# Reading a Binding Interface, One Replacement at a Time

## The target and its site

The target was a DUF3617 domain-containing protein from Paracidobacterium acidisoli. Its binding site combined a face of β-strands, a short helix (Val55 to Met62) and several loops rich in polar and charged residues.

Target sequence: MKMHLSVRLASTLAVAAGCLAGASLYAQTPPPIRMGLWESTNTITMTGLQLPPDVIEKLKAMGRSIPGSTPQTMTAQSCYTPEEWQKSMADARRHRDEQCTQNNLSFTSSKMVFDESCTTSRGDTTTGHFEMYFDDAEHAHGSGHFTTTGGQGSQAGHPLNIDMTVKGHFVSADCGEVKPGSPKIINHQ

The binder was a 64-residue protein with three helices. Helix 1 sat near target Asp97 and Arg122, helix 2 crossed the strands, and helix 3 ran from the strands to the target's helix.

Starting design: MINDLTDEELYEIIKDRLGGKDEALVEPFAMVINFYRNFFSEPEAEYYYKEWLEFIDIIKEIKE

Folding the sequences together gives this model.
Amino acid sequence: MKMHLSVRLASTLAVAAGCLAGASLYAQTPPPIRMGLWESTNTITMTGLQLPPDVIEKLKAMGRSIPGSTPQTMTAQSCYTPEEWQKSMADARRHRDEQCTQNNLSFTSSKMVFDESCTTSRGDTTTGHFEMYFDDAEHAHGSGHFTTTGGQGSQAGHPLNIDMTVKGHFVSADCGEVKPGSPKIINHQ
Amino acid sequence: MINDLTDEELYEIIKDRLGGKDEALVEPFAMVINFYRNFFSEPEAEYYYKEWLEFIDIIKEIKE
Repeated sequence: MKMHLSVRLASTLAVAAGCLAGASLYAQTPPPIRMGLWESTNTITMTGLQLPPDVIEKLKAMGRSIPGSTPQTMTAQSCYTPEEWQKSMADARRHRDEQCTQNNLSFTSSKMVFDESCTTSRGDTTTGHFEMYFDDAEHAHGSGHFTTTGGQGSQAGHPLNIDMTVKGHFVSADCGEVKPGSPKIINHQ
Repeated sequence: MINDLTDEELYEIIKDRLGGKDEALVEPFAMVINFYRNFFSEPEAEYYYKEWLEFIDIIKEIKE
């Protein structure tokens, strides 16, 4: 069984080791970013969730909205070491029963761009496009656009659409109390 | 933890949270939660997961 983990668009710079496992054995590139503490902000907007009209009317009457129907923003800090960077590139997820493929991967010192398709064991499929640009060793930004289809019930035949952006910057070589692999949320709205 | 859940376990949690009603809504909510756990770190995905469970509680009350 081939295990590919989805790219994680964390509040940190999400960098995935796509389907380059065979190529990376002989041509390892240096990390495009400075190792240490990074702070990143992501913004997510989600549209296309189908709820019954009477539920939508009741939510409106309560002054409530569907989460993500307006942009959601989160800021977090991550500690990147060479080891954590390599884990992000290899990014194995032994627990989940989802299958992903990445296509059209371009990964250089200045960017990581790819298409991705993931299918859950229940048949829901997410497809999308992701771009990350390493502006320099201390600044990066990215965006992604994803569509989830194949749902059952009220969502059948109605794509769920997700738009995201991320910006990140290097803070310090010393990660302080933020441990590798354990990002810390510092703000959200 | 959200990242320890299988797709079936997540489905059953949402179904139970809706009180076993309105099975047509379980899959849409699972689709949303699956996106967060696929594309965010575990702490961030856990934050959004809890937000969506609270929203599902509201939906259950609307339907009661």

The structures and the direction of every change in binding were predicted by computation, and no measurement has confirmed them. Each mutant was compared with the working design, the best found so far.

## Helix 1 and the strand face

The first mutant carried two replacements, Asp4 to Ser and Asp7 to Tyr. Binder Asp4 hardly reached target His95. Asp7 did more: its backbone hydrogen-bonded to target Asp97, despite the like charges, and its side chain bonded to Ser121. It also touched Thr120 and Arg122.

Note: the pair was expected to leave the complex with the target unchanged, so the working design stayed as it was. Tyr7 kept Thr120 and Arg122 and gained a hydrogen bond to target Asp124, but lost the bonds to Asp97 and Ser121. Ser4 made no steady contact. Relief of the like charge may have helped offset the lost bonds.

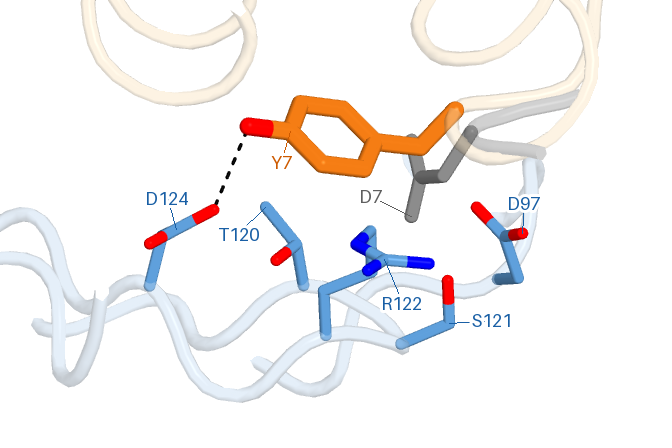
Close-up of Asp7 to Tyr, with the old side chain in gray, the new one in orange, and target residues Asp97, Thr120, Ser121, Arg122 and Asp124 in blue. Only one of the repeated predictions is pictured each time, with dashes for its possible hydrogen bonds; only those that persist from model to model count as bonds in the text.

The next mutant paired Asp4 to Asn with Phe35 to Tyr. Phe35, in helix 2, lay against target Ile44, Phe146 and Ile162, a nonpolar patch on the strands.

Flag on this pair: a possible no-op for affinity, by prediction, and it was not carried forward. Tyr35 held on to Ile162, exchanged Ile44 and Phe146 for Met46, Leu160 and Asn161, and hydrogen-bonded to Thr148 and to the backbone of Leu160. Asn4 made only slight contact with target Met3. The new polar bonds may have paid for the lost nonpolar contact.

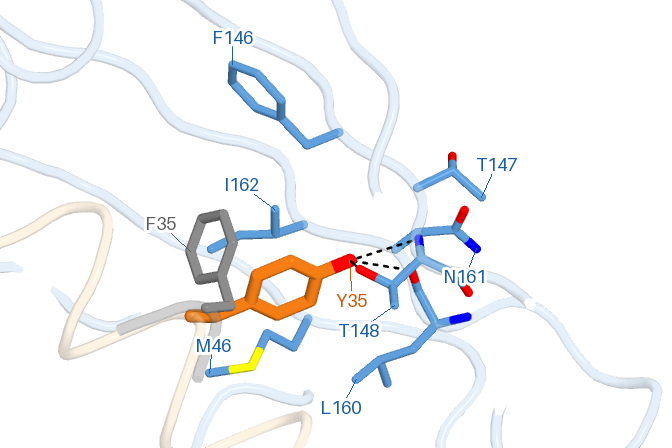
Close-up of Phe35 to Tyr, with target residues Met46, Phe146, Thr147, Thr148, Leu160, Asn161 and Ile162.

## The end of helix 2

Here the replacements were Asn38 to Ser and Phe39 to His. Asn38 hydrogen-bonded to target Arg96 and Glu98, and Phe39 rested on Thr126 and Phe146.

Swapping in both was predicted to leave the binder a stronger binder of the target, and the mutant became the new working design. Ser38 kept only the bond to Glu98. His39 stayed on Phe146, added contacts with Leu9 and Glu116, and hydrogen-bonded to Glu116. A likely reason is that histidine offers both a ring for Phe146 and a polar group for the acidic Glu116. The two replacements were never separated, so neither can claim the gain.

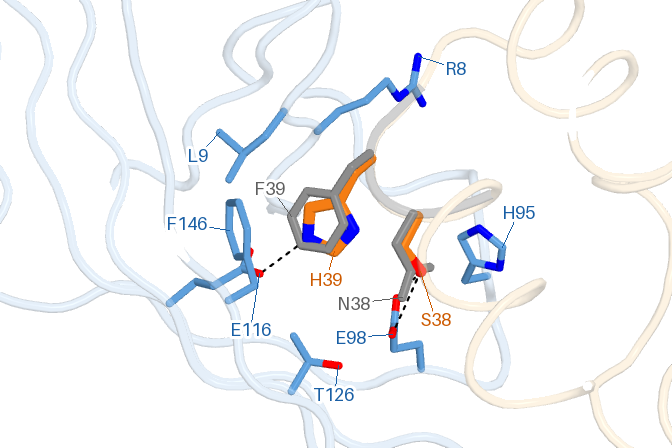
Close-up of Phe39 to His and Asn38 to Ser, with target residues Arg8, Leu9, His95, Glu98, Glu116, Thr126 and Phe146.

## The edge around target Arg122

The following mutant combined Tyr11 to Thr with Glu27 to Gly. Tyr11 lay against target Arg122. Glu27 formed a salt bridge with the same arginine and touched Gln152, but sat close to the like-charged Asp124.

With both in place, predicted binding to the target was about the same as for the working design, which was kept. Thr11 and Gly27 made only marginal contact. Losing the salt bridge may have been balanced by removing a negative charge from beside Asp124.

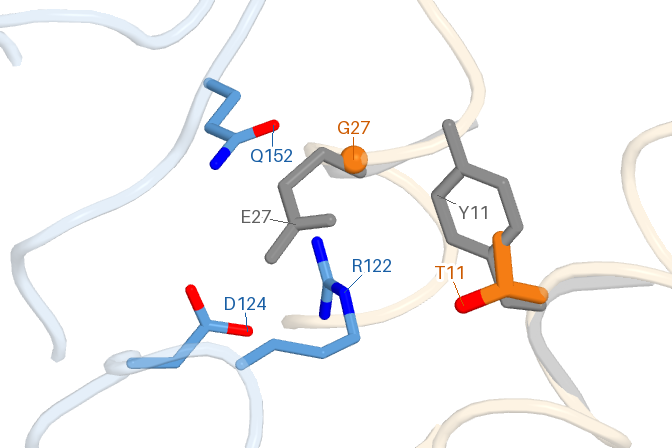
Close-up of Glu27 to Gly and Tyr11 to Thr, with target residues Arg122, Asp124 and Gln152.

## The loops and the start of helix 3

Next came Asn3 to Leu and Ser41 to Phe, both in binder loops. Asn3 touched target Arg94, and Ser41 touched Pro183.

The way I see it, this pair was a non-event for predicted binding, and it was dropped. Leu3 still touched Arg94. Phe41 spread over Thr12, Arg94, Gly181 and Pro183. Elsewhere, binder Leu25 lost Pro52 and Tyr36 lost its hydrogen bond to Gln72, which may have cancelled what the larger side chain added.

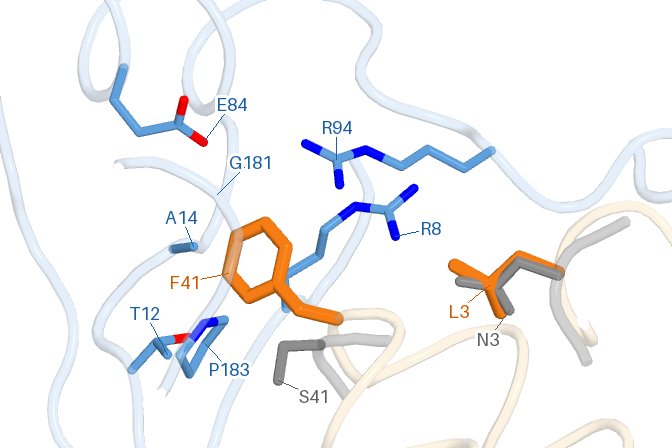
Close-up of Ser41 to Phe and Asn3 to Leu, with target residues Arg8, Thr12, Ala14, Glu84, Arg94, Gly181 and Pro183.

Another mutant joined Glu8 to Lys with Tyr47 to Leu. Glu8 held a salt bridge with target Arg122. Tyr47, in helix 3, touched Met74 and His188 and hydrogen-bonded to His188.

This pair versus the working design, on predicted binding: a tie, with no change carried forward. Lys8, now positive like Arg122, made only slight contact with Asp97. Leu47 rested on Met74 and Ile185. Binder Glu51 picked up a hydrogen bond to His188, and Tyr48 moved against it, so neighbours may have covered for the missing tyrosine.

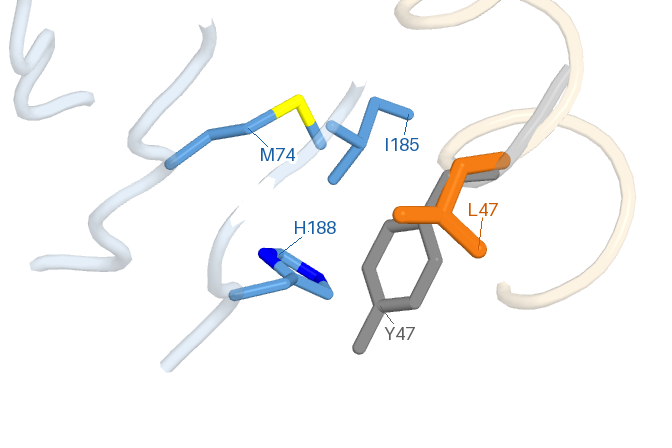
Close-up of Tyr47 to Leu, with target residues Met74, Ile185 and His188.

The mutant after that carried Asn3 to Phe and Glu44 to Arg. Asn3 again began on target Arg94. Glu44 hydrogen-bonded to Ser11 and Asn42 and lay against Met74 and Ile185.

Note: these replacements were expected to leave the complex with the target unchanged, and the working design stood. Phe3 made only slight contact with His95. Arg44 hydrogen-bonded to the backbone of Thr12 and to Ser40 and Asn42, while still touching Met74. This polar rim probably offers partners to either charge.

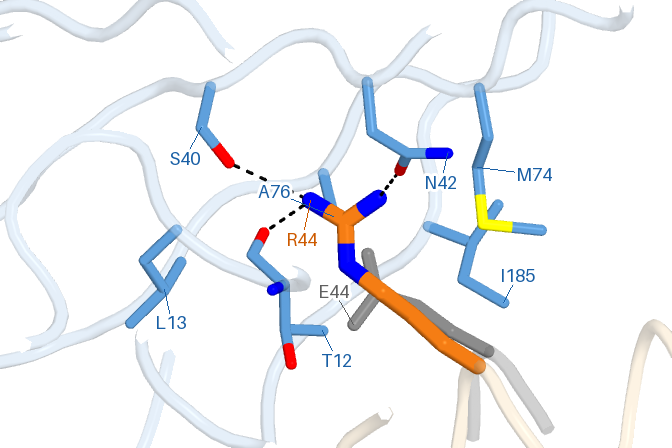
Close-up of Glu44 to Arg, with target residues Thr12, Leu13, Ser40, Asn42, Met74, Ala76 and Ile185.

## Target loop 49–52 and the target's helix

Two conservative replacements followed, Tyr11 to Phe and Leu25 to Ile. Tyr11 lay on target Arg122 and Leu25 on Pro52.

Flag on this pair: a possible no-op for affinity, by prediction, so neither was kept. Phe11 still lay on Arg122 and Ile25 on Pro52. That makes sense: Tyr11 had shown no hydrogen bond to the target, and isoleucine matches leucine in size and polarity.

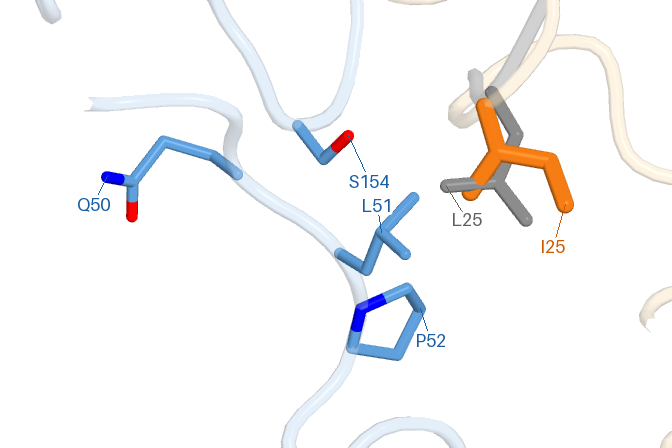
Close-up of Leu25 to Ile, with target residues Gln50, Leu51, Pro52 and Ser154.

Glu51 to Pro was then tried with Lys63 to Gln. Glu51 touched target Pro67 and hydrogen-bonded to Gln72. Lys63 only grazed Val55.

Swapping in the pair was predicted to leave an equally good binder of the target, and the working design did not change. Pro51 had only slight contact with Pro67 and Gln72, while Gln63 settled against Val55. Tyr36 and Tyr47 also lost hydrogen bonds, to Gln72 and His188. The contacts don't explain the tie, and it deserves caution, because proline inside a helix usually disturbs it.

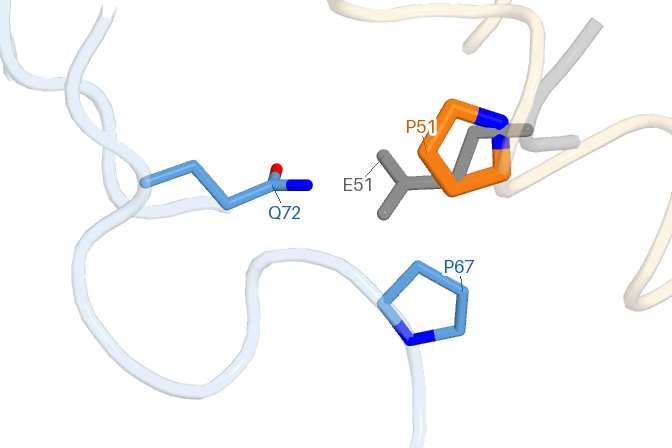
Close-up of Glu51 to Pro, with target residues Pro67 and Gln72.

The next pair was Phe29 to Met and Ile62 to Met. Phe29 touched target Leu51. Ile62, near the end of helix 3, lay against Val55, Lys58, Leu59 and Met62 of the target's helix.

With these in place, predicted binding was about the same as for the working design, which was retained. Met29 nearly lost Leu51, though binder Leu25 reached it instead. Met62 kept Val55, Lys58 and Leu59, and its backbone hydrogen-bonded to Lys58. One nonpolar side chain probably served much like another here.

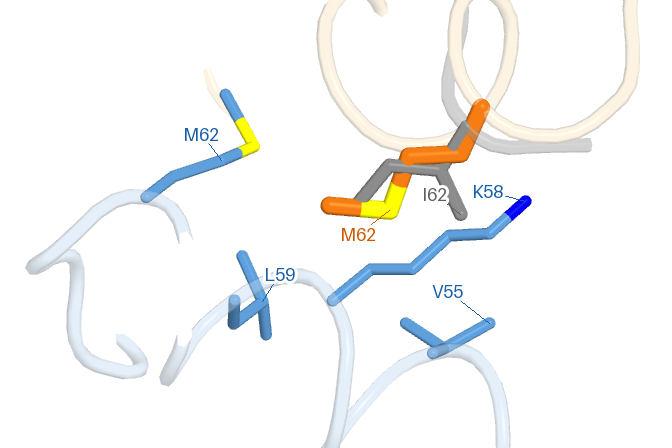
Close-up of Ile62 to Met, with target residues Val55, Lys58, Leu59 and Met62.

## The middle of helix 2

This mutant held Glu8 to Asp and Met31 to Tyr. Glu8 formed its salt bridge with target Arg122. Met31 touched Asp124, Thr148, Thr149 and Gln155.

The way I see it, the pair was a loss for predicted binding, and it was rejected. Asp8 kept the salt bridge. Tyr31 hydrogen-bonded to Asp124 and touched Thr148 and Gly151, but gave up Thr149 and Gln155, and binder Glu27 lost its salt bridge with Arg122. The bulky ring may have fitted poorly, although the two replacements came together.

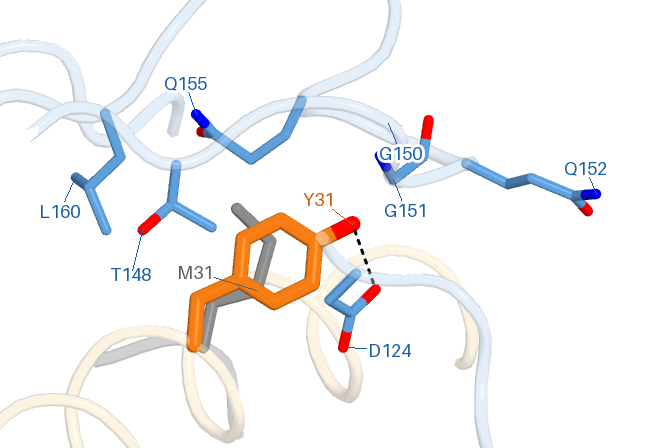
Close-up of Met31 to Tyr, with target residues Asp124, Thr148, Gly150, Gly151, Gln152, Gln155 and Leu160.

Position 31 was changed again, to Arg, along with Pro28 to Gln. Pro28 touched only target Gln155, and Met31 had the contacts just described.

The pair versus the working design, on predicted binding: advantage to the mutant, which became the new working design. Gln28 touched Leu49, Gln50 and Gln155 and hydrogen-bonded to the backbone of Gln50. Arg31 touched Asp124, Thr148, Thr149, Gly150 and Leu160, and hydrogen-bonded to Gln155 and to the backbones of Thr148 and His158. Binder Ala24 lost its bonds to Ser154. A long, positive side chain plausibly suits a polar pocket beside Asp124, but the credit remains shared with Gln28.

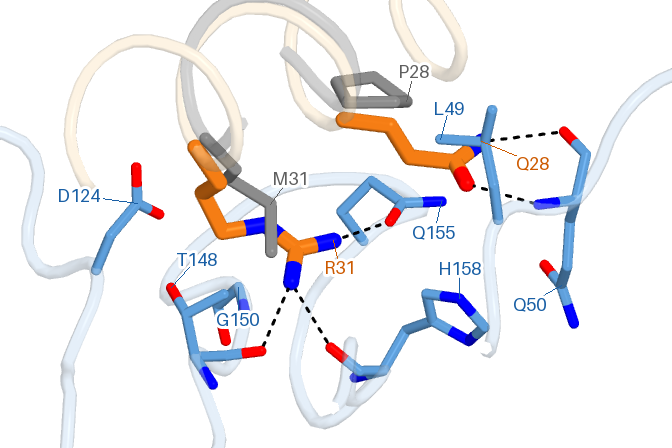
Close-up of Met31 to Arg and Pro28 to Gln, with target residues Leu49, Gln50, Asp124, Thr148, Gly150, Gln155 and His158.

## Helix 1 and helix 3 again

Asp7 to Ala was paired with Glu42 to Val. Asp7 still had its bonds to target Asp97 and Ser121 and its contacts with Thr120 and Arg122. Glu42 scarcely met Arg8.

Note: the pair was expected to leave the complex with the target unchanged, and it was set aside. Ala7 kept the backbone bond to Asp97 and the contacts with Thr120 and Arg122, but lost Ser121. Val42 was as marginal as Glu42. As with Tyr7, removing the like charge near Asp97 may have offset the lost bonds.

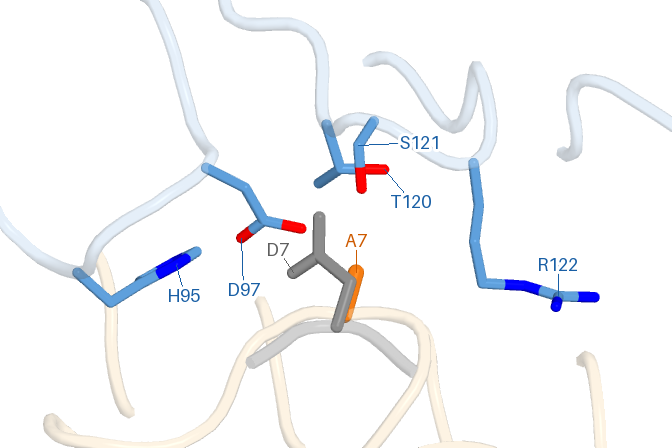
Close-up of Asp7 to Ala, with target residues His95, Asp97, Thr120, Ser121 and Arg122.

Trp52 to Met came with Ile58 to Thr. Trp52 covered target Met46, Leu49 and Pro67, and Ile58 touched Met62 and Arg64.

Flag on this pair: a possible no-op for affinity, by prediction, with the working design unchanged. Met52 kept only Pro67. Thr58 stayed on Met62 and hydrogen-bonded to Arg64, and that polar bond may have partly offset the tryptophan's lost coverage.

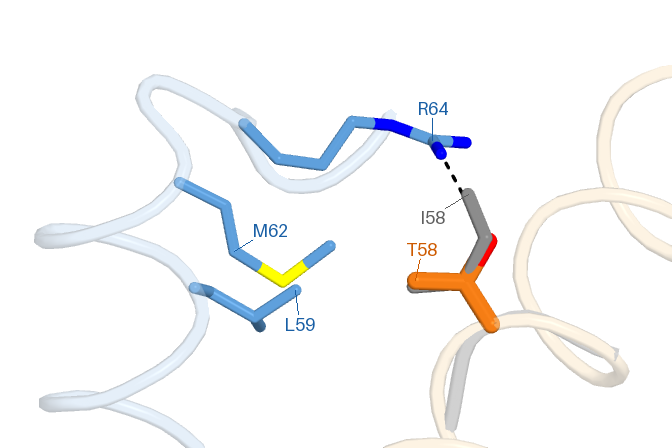
Close-up of Ile58 to Thr, with target residues Leu59, Met62 and Arg64.

Ile62 to Leu was joined by Lys63 to His. Ile62 lay on target Val55, Lys58, Leu59 and Met62, and Lys63 was marginal at Val55.

Swapping in both was predicted to leave the binder an equally good binder of the target, so neither was adopted. Leu62 kept all but Val55, and its backbone bonded to Lys58. His63 touched Pro52 and Val55. Leucine is about as large and nonpolar as isoleucine, which fits the result.

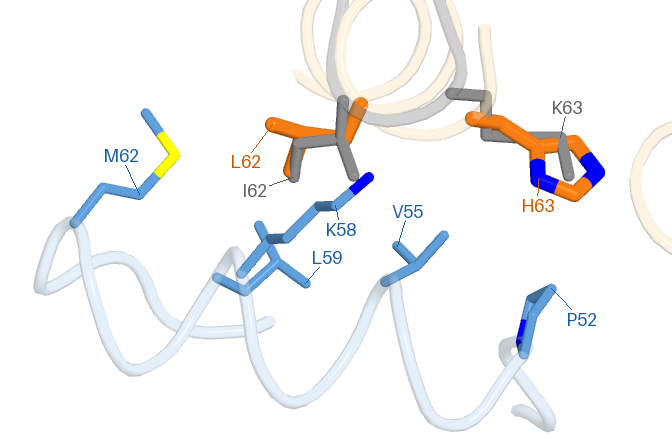
Close-up of Ile62 to Leu and Lys63 to His, with target residues Pro52, Val55, Lys58, Leu59 and Met62.

Two tryptophans came next, Glu8 to Trp and Tyr48 to Trp. Glu8 had its salt bridge with target Arg122, and Tyr48 lay on Met74.

With both in place, predicted binding was about the same as for the working design, which carried on. Trp8 lay against Arg122, and binder Glu27 formed a salt bridge there. Trp48 touched Gln72 and Met74, while Glu51 lost its bond to Gln72. Glu27 may have stood in for the charge lost at position 8.

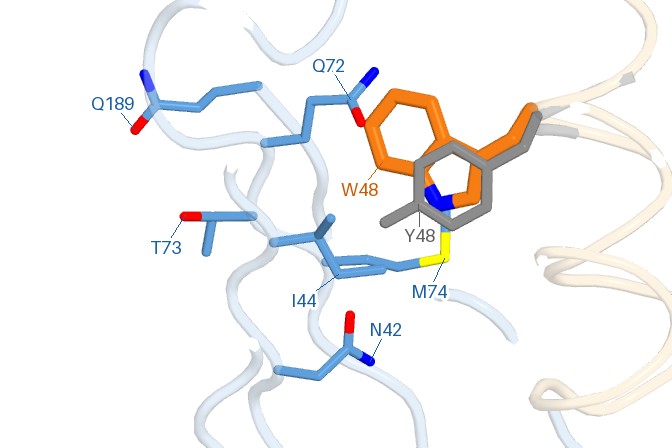
Close-up of Tyr48 to Trp, with target residues Asn42, Ile44, Gln72, Thr73, Met74 and Gln189.

## Helix 2 beside target Asp124

This mutant combined Ala24 to Val with Arg31 to Tyr. Ala24 only brushed target Ser154 and Gln155. Arg31 had the broad set of contacts and hydrogen bonds described above.

The way I see it, this was a loss for predicted binding, and the working design was kept. Val24 was as marginal as Ala24. Tyr31 still touched Asp124, Thr149, Gly150 and Leu160 and bonded to the backbone of Gly150, but the bonds to Thr148, His158 and Gln155 were gone. Tyrosine also lacks the positive charge that probably suits Asp124.

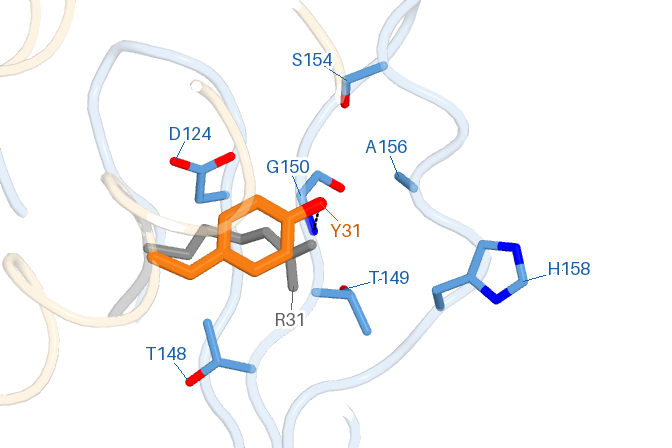
Close-up of Arg31 to Tyr, with target residues Asp124, Thr148, Thr149, Gly150, Ser154, Ala156 and His158.

## What this target wants from a binder

The best design overall was the working design with Gln28, Arg31, Ser38 and His39, predicted to bind better than the start.

Final design: MINDLTDEELYEIIKDRLGGKDEALVEQFARVINFYRSHFSEPEAEYYYKEWLEFIDIIKEIKE

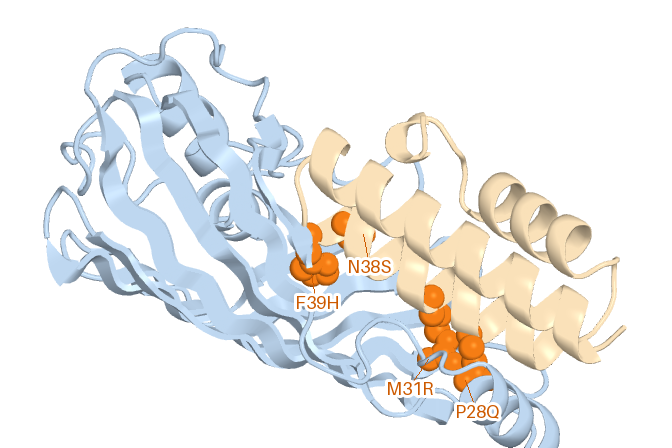
The whole final complex, with the target in pale blue, the binder in pale orange, and the side chains that differ from the start as orange spheres.

The predictions favored a polar, well-bonded middle of helix 2. At position 31, a long, positive side chain suited the pocket around target Asp124, Thr148, Gln155 and His158. Tyrosine there went with a predicted loss both times, once replacing Met and once replacing Arg, and is best avoided. At position 28, glutamine could reach the backbone of Gln50. Both lessons carry some doubt, since every replacement had a partner.

At the end of helix 2, the predictions favored histidine at position 39, between target Glu116 and Phe146, together with a small polar serine at position 38 near Glu98. Which of the two mattered more is unknown.

Helix 3 supplied nonpolar cover. Position 62 needed a nonpolar side chain against the target's helix, and Ile, Leu and Met all appeared to serve. Phe55 and Ile59 made similar contacts but were never varied, so their importance is inferred from contact alone.

Other positions looked forgiving in the pairs tried. Position 7 took Tyr or Ala, position 8 took Lys or Trp, and position 44 took Arg, all without a predicted change. A lost contact was therefore not always a lost advantage: near target Arg122 and His188, neighbouring side chains could step in. The practical advice is to secure helix 2 first, keep the end of helix 3 nonpolar, and test replacements singly wherever credit is still shared.